Mutations in a minibinder directed at a Limosilactobacillus histidine phosphatase family protein

The target is a histidine phosphatase family protein, possibly a single domain of it, from an unclassified Limosilactobacillus. Its binding site is built mainly from helices and loops and mixes hydrophobic with charged side chains. All structures and binding effects described here are computed, not measured.

Target sequence: MEKEIYLVRHGETLFNYFYKMQGWSDTPLTKKGVAQAQRAGRELAQVPFDLAIASDLGRAVHTCREIVKLNRNADQLQIQEMPEFREVYFGSFEGMDGDWVERQIFASHMDSMSGSEAPFFQSGFKNILKFTKEADPYHVAENYDDFWRRLDPVWSKLRKSPAKKILVVSHGLAIRLIADRYGDGHFDLVKGANGAITRLILTDDDVQVKTYAEIHLPDSE

Starting 67-residue binder: MPAILRSPSFRRYVRRVRRTERRLRRRFDRLARETGAPPEEIERAFRIALGAFAFRLFFRLFIADPQ

Predicted starting complex, target first:
Amino acid sequence: MEKEIYLVRHGETLFNYFYKMQGWSDTPLTKKGVAQAQRAGRELAQVPFDLAIASDLGRAVHTCREIVKLNRNADQLQIQEMPEFREVYFGSFEGMDGDWVERQIFASHMDSMSGSEAPFFQSGFKNILKFTKEADPYHVAENYDDFWRRLDPVWSKLRKSPAKKILVVSHGLAIRLIADRYGDGHFDLVKGANGAITRLILTDDDVQVKTYAEIHLPDSE
Amino acid sequence: MPAILRSPSFRRYVRRVRRTERRLRRRFDRLARETGAPPEEIERAFRIALGAFAFRLFFRLFIADPQ
């Protein structure tokens, strides 16, 4: 049984605009962020969603409300909040300036990062999230295994649902991690604008990335 | 191997890091001539500068994109 999941990155927030770390910390959508949510809603308006899910963080819930109210099935959809779709948690770095945070992580790992074969070349996201957690003085930031421990069970939950067309509003790094794991290296993971749409195909035993971070849906695919 | 390491965006990242490495090497070679600083201190400073650039670029591109 094949299901189609439409992952949407929430609209621009104040912390996006200020370049501050925003994992589980949460700030309102900007006026631009609301417009991005509405644009995604117009792109998705004719998709007959059976299920609407948002991360339980306010910026994702607000974006999801904007999309659902424009959908052809608006009267039948209630938004389910799922904390499993939250952004990566950055621990004590939450709310801090992104430039400052990267310098702290580098300084904490200077010896291992001071060469052309620096450890970040070895495992990509896994290594960077490890360094983030190690640099966090409280060691509560999520590493790669922490993130996937909460997200991996979601696939079996969705497989058990009768829904076939599923909207999910989530976050930039979370969607990148999904695309990295299941995208087979085919996608430009630098992209991922606020309001961009990633399409997954969920089968009984697989998760496949059909498209990543597109502003407009293809008409025929 | 993680899919990000095979991706086009990672290959572009590596090219940028290698290009910057060549520029930094030239800059630090010039610094060594101008100051007469010990070669091992110049090499250490070069490695730190390159590492800082490479990490900052990776972090911006893949972790904390401010878009």
């Amino acid at each position: 049984m094949e299901k189609e999941i439409y992952l949407v990155r929430h609209g621009e927030t104040l912390f996006n605009y200020f370049y501050k770390m925003q994992g589980w910390s949460d700030t309102p959508l900007t006026k631009k962020g609301v417009a991005q949510a509405q644009r995604a809603g117009r792109e998705l308006a004719q998709v007959p969603f059976d299920l609407a899910i948002a991360s339980d963080l306010g910026r994702a819930v607000h974006t999801c409300r904007e999309i659902v109210k424009l959908n052809r099935n608006a009267d039948q959809l209630q938004i389910q909040e799922m904390p499993e779709f939250r952004e990566v948690y950055f621990g004590s770095f939450e709310g801090m300036d992104g430039d400052w945070v990267e310098r702290q992580i580098f300084a904490s790992h200077m010896d291992s990062m001071s060469g052309s074969e620096a450890p970040f070349f070895q495992s990509g996201f896994k290594n960077i999230l490890k360094f983030t957690k190690e640099a966090d003085p409280y060691h509560v930031a999520e590493n790669y295994d922490d993130f996937w421990r909460r997200l991996d069970p979601v696939w079996s939950k969705l497989r058990k649902s009768p829904a076939k067309k599923i909207l999910v509003v989530s976050h930039g790094l979370a969607i990148r991690l999904i695309a990295d794991r299941y995208g087979d290296g085919h996608f430009d993971l630098v992209k991922g604008a606020n309001g961009a749409i990633t399409r997954l195909i969920l089968t009984d035993d697989d998760v496949q990335v059909k498209t990543y971070a597109e502003i407009h849906l293809p008409d025929s695919e | 191997m993680p899919a990000i390491l095979r991706s086009p965006s990672f290959r572009r990242y590596v090219r940028r890091v290698r290009r910057t490495e060549r520029r930094l090497r030239r800059r630090f070679d010039r610094l060594a001539r101008e100051t007469g600083a010990p070669p091992e201190e110049i090499e250490r400073a070069f490695r730190i500068a390159l590492g800082a650039f490479a990490f900052r670029l990776f972090f911006r591109l893949f972790i904390a994109d401010p878009q």

The binder meets the site with two helices and both terminal loops. Each round is compared with the parent, the best design so far, and every mutation is in the binder.

Round 1 combines p.Ala3Tyr in the N-terminal loop with p.Ser9Met in the first helix, and the prediction looks like a step backward. Ala3 touches target Asp184, whereas the tyrosine also reaches Asp180, Arg181 and Gly185. Met9, like the serine, lies against target Asp188 and Val190. Larger, greasier side chains may suit these acidic surroundings poorly, although neither mutation is tested alone.

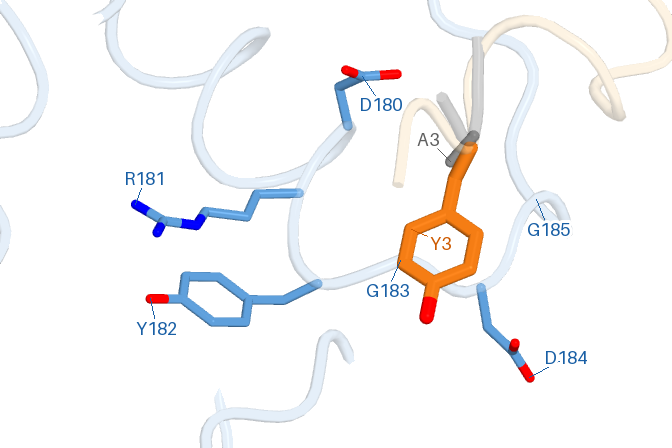
The p.Ala3Tyr mutation near target Asp180, Arg181, Asp184 and Gly185, with the old side chain gray, the new one orange and target residues blue. Throughout, dashed lines are the polar contacts of just the one model drawn; the text counts only contacts that most of the models share.

In round 2, p.Arg47Tyr and p.Phe62Met, both in the second helix, are predicted to be roughly neutral for binding. Position 47 stays beside target Ser114, trading Gly115 for Ser116. Met62 keeps target Phe125 and gains a backbone hydrogen bond to Arg176, but gives up the ring's contacts with Leu189 and Val190. Gains and losses may cancel, and the parent is kept.

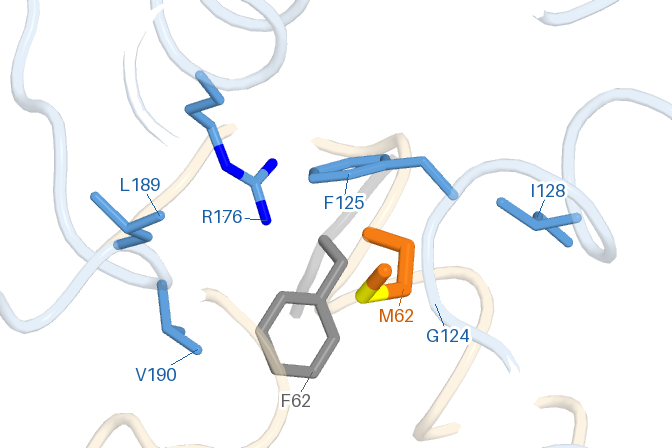
The p.Phe62Met mutation with target Phe125, Arg176, Leu189 and Val190.

Round 3 places p.Glu21Trp in the first helix, which loosens the modelled grip on the target. Neither residue makes a lasting target contact, so the interface offers no explanation. The glutamate may help stabilize its own arginine-rich helix.

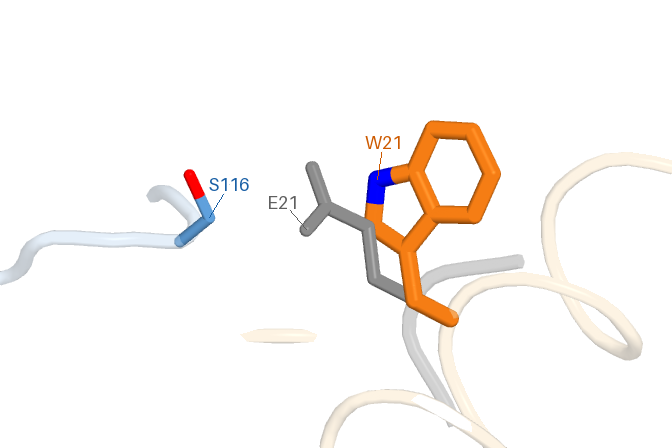
The p.Glu21Trp mutation, shown with target Ser116.

Round 4 pairs p.Phe62Tyr with p.Asp65Arg in the C-terminal loop, and predicted binding holds about steady. Tyr62 retains the phenylalanine's hydrophobic partners and adds contact with target Arg176, including a backbone hydrogen bond. Arg65 replaces a salt bridge to Arg176 with a like-charge encounter, but hydrogen-bonds to the backbone of target Val190, perhaps in compensation. Neither is carried forward.

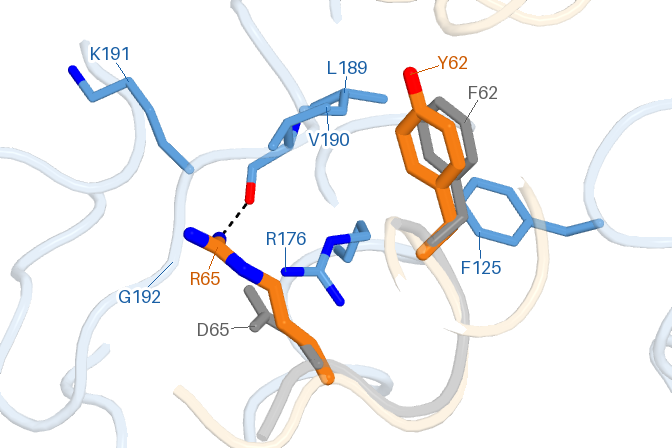
The p.Phe62Tyr and p.Asp65Arg mutations with target Phe125, Arg176, Leu189 and Val190.

Round 5 takes p.Phe62Tyr alone, and the computed outcome is a less stable complex. The ring still meets target Phe125, Leu189 and Val190 and again adds Arg176. One possible cost is placing a hydroxyl among hydrophobic groups. Comparison with round 4 suggests that Arg65 offsets the penalty there.

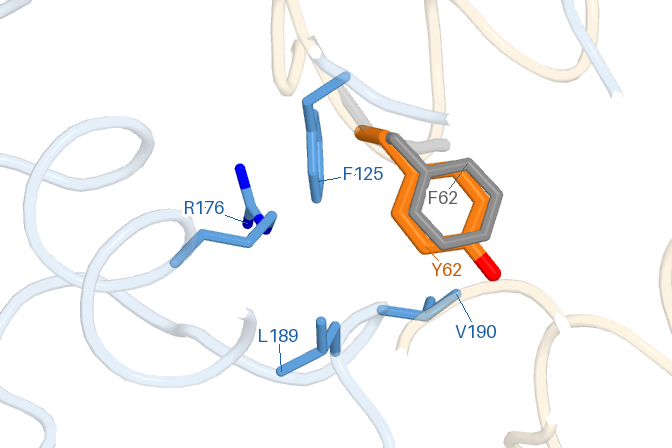
The p.Phe62Tyr mutation beside target Phe125, Arg176, Leu189 and Val190.

Round 6 brings p.Leu61Phe and p.Ala64His to the end of the second helix, and the mutant looks worse in prediction. In the parent, Leu61 rests on target Val190 and Ala64 on target Tyr19. The mutant cannot be placed reliably, so its contacts are unknown. Rigid rings might crowd this end of the helix, but either mutation could be responsible.

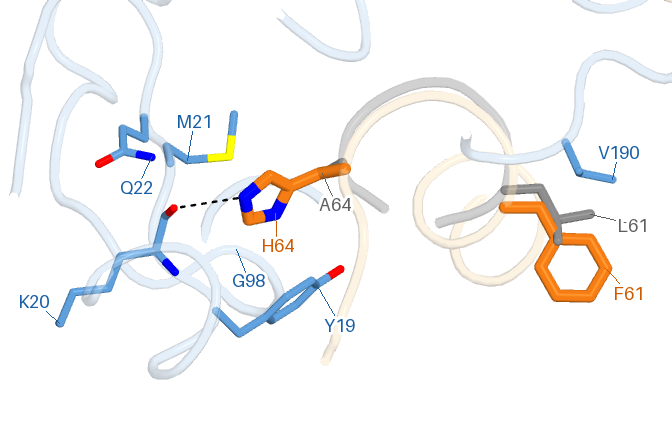
The p.Ala64His and p.Leu61Phe mutations with target Tyr19, Met21, Gly98 and Val190.

In round 7, p.Arg6Glu in the N-terminal loop and p.Phe58Met in the second helix are predicted to be detrimental. The charge reversal removes a salt bridge to target Asp184, leaving Glu6 only grazing Gly185. Met58 keeps target Ile128 and exchanges Gly124 for Phe120, while binder Phe55 loses Ile128. Both an acid near an acidic loop and the loss of a ring could contribute.

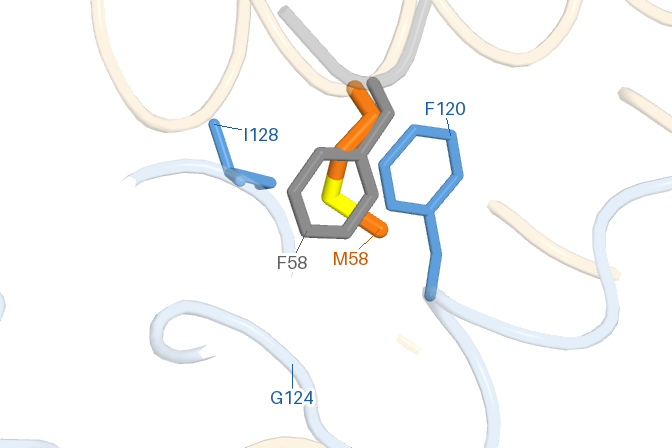
The p.Phe58Met mutation with target Phe120, Gly124 and Ile128.

Round 8 introduces p.Phe55Tyr into the second helix, weakening the predicted hold on the target. Both rings contact target Glu102, Ile105, Phe106, Met113 and Ile128, and binder Arg60 even gains a salt bridge to Glu102. With the ring's partners unchanged, the likely cost is burying a polar hydroxyl in a mostly hydrophobic pocket.

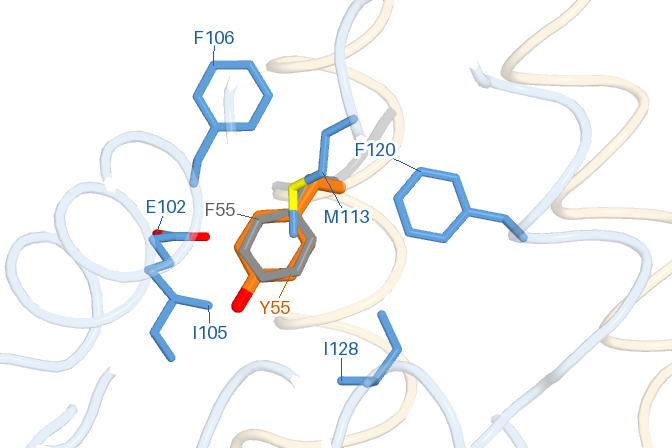
The p.Phe55Tyr mutation among target Glu102, Ile105, Phe106, Met113 and Ile128.

Round 9 combines p.Ser9Arg and p.Glu21Ser, and computed binding deteriorates sharply. The parent's Ser9 sits against target Asp188 and Val190, while its Glu21 has no steady partner on the target. No dependable binding mode emerges for the mutant. Arginine may be too long for position 9 despite the nearby acid, and losing Glu21 may add to the cost.

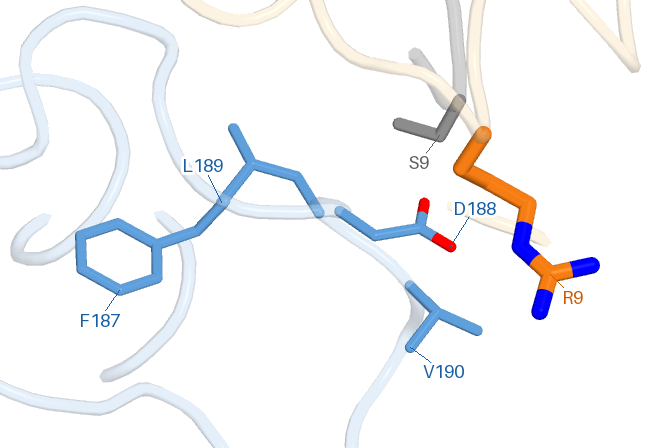
The p.Ser9Arg mutation with target Asp188, Leu189 and Val190.

Round 10 tests p.Glu21Ala with p.Ile48Leu in the second helix, and the expected result is a destabilized complex. Position 21 still makes no stable target contact, and Leu48 meets target Met110 as isoleucine does. Binder Arg47 loses target Ser114 and binder Phe58 loses Gly124, while binder Leu50 gains Ser116. These shifts explain little, but every variant lacking Glu21 fares worse, consistent with a role within the binder.

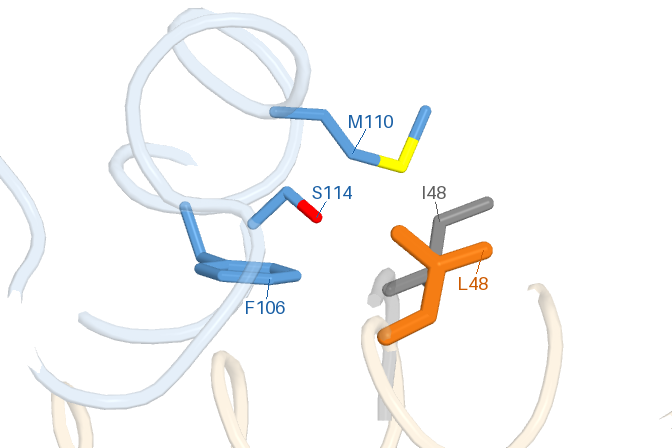
The p.Ile48Leu mutation with target Phe106, Met110 and Ser114.

Round 11 joins p.Arg18Gln in the first helix to p.Phe62Tyr, and the prediction looks like a setback. Neither arginine nor glutamine at position 18 engages the target consistently. Tyr62 again adds target Arg176 to the phenylalanine's contacts, and since it is unfavorable alone, it may account for the result.

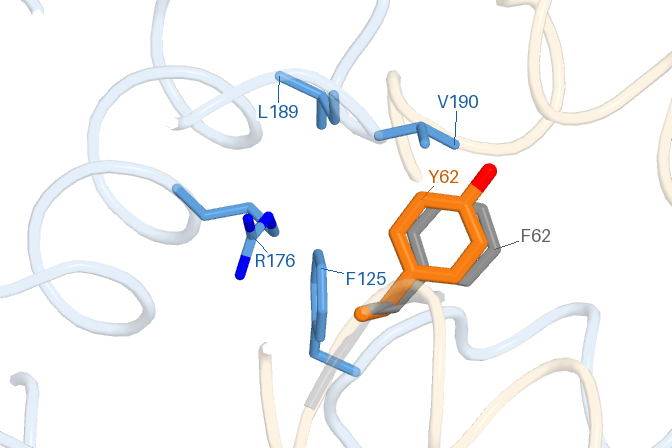
The p.Phe62Tyr mutation near target Phe125, Arg176, Leu189 and Val190.

In round 12, p.Ser9Glu and p.Leu61Met are predicted to impair binding. Both original residues touch target Val190, and the mutant's position on the target is uncertain. Glu9 could be repelled by target Asp188. However, hydrophobic, basic and acidic replacements of Ser9 all appear in poorer designs, suggesting a size limit, although each comes with a second mutation.

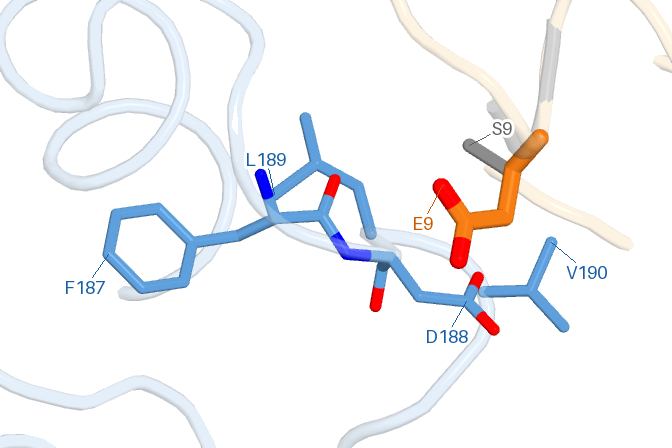
The p.Ser9Glu variant laid onto the earlier design's pose, with target Asp188, Leu189 and Val190.

Round 13 adds p.Ile4Leu in the N-terminal loop and p.Ala52Arg in the second helix, tightening the modelled grip. Leu4 keeps target Phe125, Leu189 and a backbone hydrogen bond to Asp180, though it no longer rests against that aspartate. Arg52 preserves the alanine's contact with target Phe106 and forms a salt bridge to Glu102, despite approaching Arg103. Binder Ala3 shifts from target Asp184 to Asp180, and binder Arg6 loses its salt bridge. The Glu102 pairing is a plausible source of the gain, but is not isolated. Both mutations enter the parent.

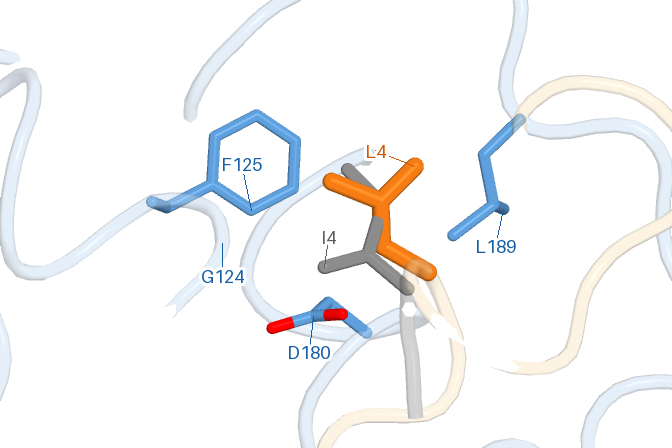
The p.Ile4Leu mutation with target Gly124, Phe125, Asp180 and Leu189.

Round 14 applies p.Gln67Val at the C terminus, and predicted binding stays about level. Gln67 only brushes the target, around Arg9 and Asn16. Val67 is modelled against target Met21, Glu87, Phe90 and Leu173, with backbone hydrogen bonds to Asn16 and Gln22. Losses elsewhere, including binder Ser9's hydrogen bond to target Asp188, may offset this, and the mutation is not retained.

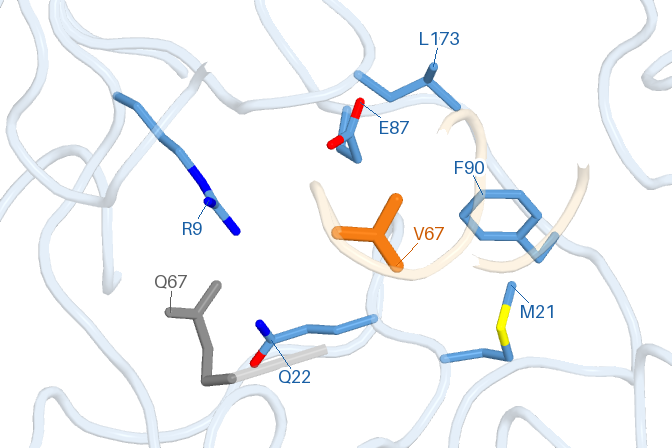
The p.Gln67Val mutation, with the old binder laid onto the new pose, near target Met21, Glu87, Phe90 and Leu173.

Round 15 makes p.Arg47Lys and p.Gly51Val in the second helix, and the computed outcome is a more stable complex. Lys47 has only marginal contact with target Ser114, where the arginine rested. Val51 settles against target Phe106, Met113 and Ser114, which glycine scarcely reaches, and binder Arg52 no longer crowds target Arg103. Filling a hydrophobic gap seems the likeliest explanation, although the two mutations are not separated. Both are carried forward.

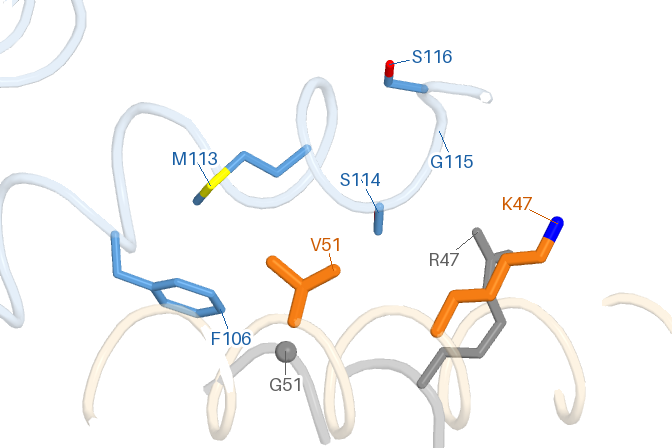
The p.Gly51Val and p.Arg47Lys mutations with target Phe106, Met113 and Ser114.

Round 16 introduces p.Ala64Met, which looks like an improvement in predicted binding. Alanine reaches only target Tyr19, whereas methionine extends to Met21 and Gly98. Binder Leu61 gains a backbone hydrogen bond to target Arg176, while binder Asp65 loses a salt bridge to target Arg9. A flexible, nonpolar chain probably fills this space well, perhaps better than the histidine of round 6. This mutant becomes the parent.

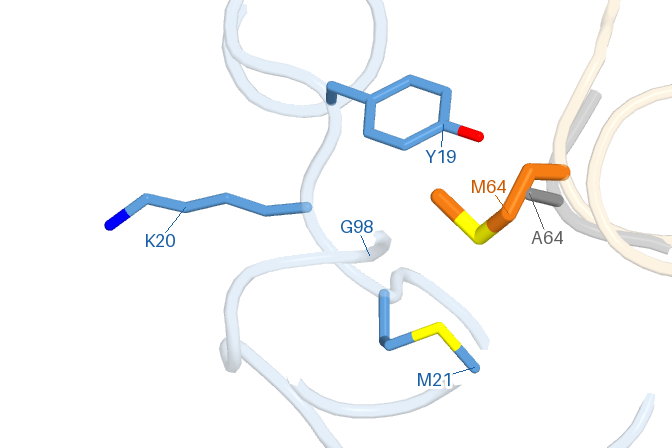
The p.Ala64Met mutation with target Tyr19, Met21 and Gly98.

In round 17, p.Arg6Thr and p.Gln67Val are predicted to have little effect. Thr6 gives up the arginine's hydrogen bond to the backbone of target Asp184 and only skims that loop. Val67, like the glutamine, just grazes target Arg9, so the closer fit of round 14 does not recur. Both positions appear peripheral, and the parent stands.

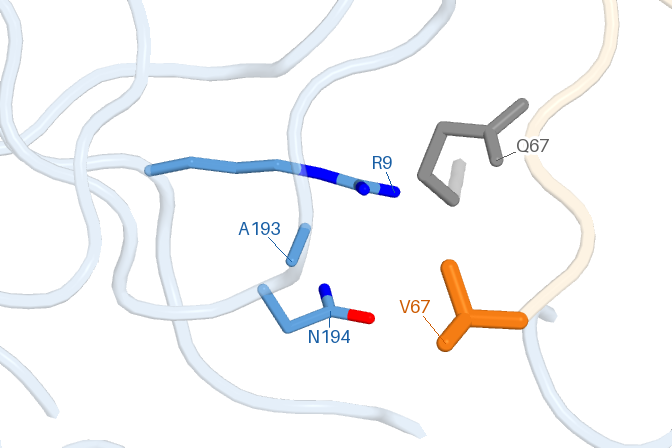
The p.Gln67Val mutation, with the old binder laid onto the new pose, near target Arg9, Ala193 and Asn194.

The best design is that of round 16, carrying p.Ile4Leu, p.Arg47Lys, p.Gly51Val, p.Ala52Arg and p.Ala64Met. It is predicted to bind far better than the starting design, with a confidently modelled interface.

Final binder sequence: MPALLRSPSFRRYVRRVRRTERRLRRRFDRLARETGAPPEEIERAFKIALVRFAFRLFFRLFIMDPQ

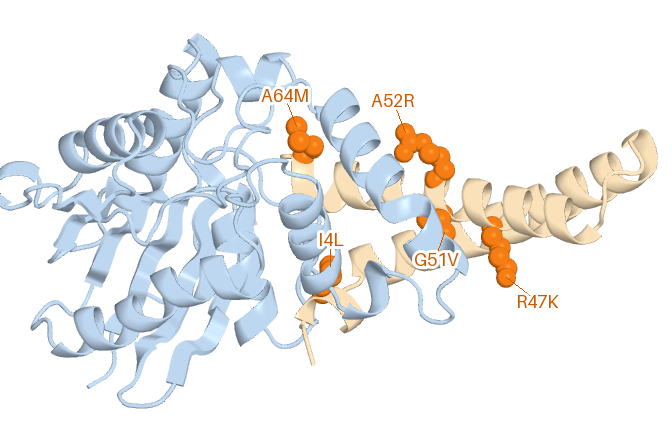
The whole final complex, with the target pale blue, the binder pale orange and side chains that differ from the start as orange spheres.

Against this target, the predictions favor a hydrophobic face on the binder's second helix. Phenylalanines at 55, 58, 59 and 62, with Ile63, cover a surface that includes target Ile105, Phe106, Phe120, Phe121, Phe125 and Ile128. This face is extended by a compact nonpolar residue at 51, against target Phe106 and Met113, and a long, flexible one at 64, against target Tyr19 and Met21. Of the retained mutations, only Met64 is shown to help on its own. Binder Leu4 contributes at target Phe125 and Leu189, and binder Phe10 and Tyr13 at target Phe121.

Around this core, the favored design pairs binder arginines with target acids: Arg52 with Glu102, Arg44 with Asp111 and Arg12 with Asp188. It keeps a small serine at 9, hydrogen-bonded to target Asp188 and the adjoining backbone. The predictions argue against tyrosine as a lone substitution at 55 or 62 and, more tentatively, against larger residues at 9, rings at 61 and 64 together, and replacing binder Glu21. Added contacts alone, as at the C terminus, need not improve predicted binding.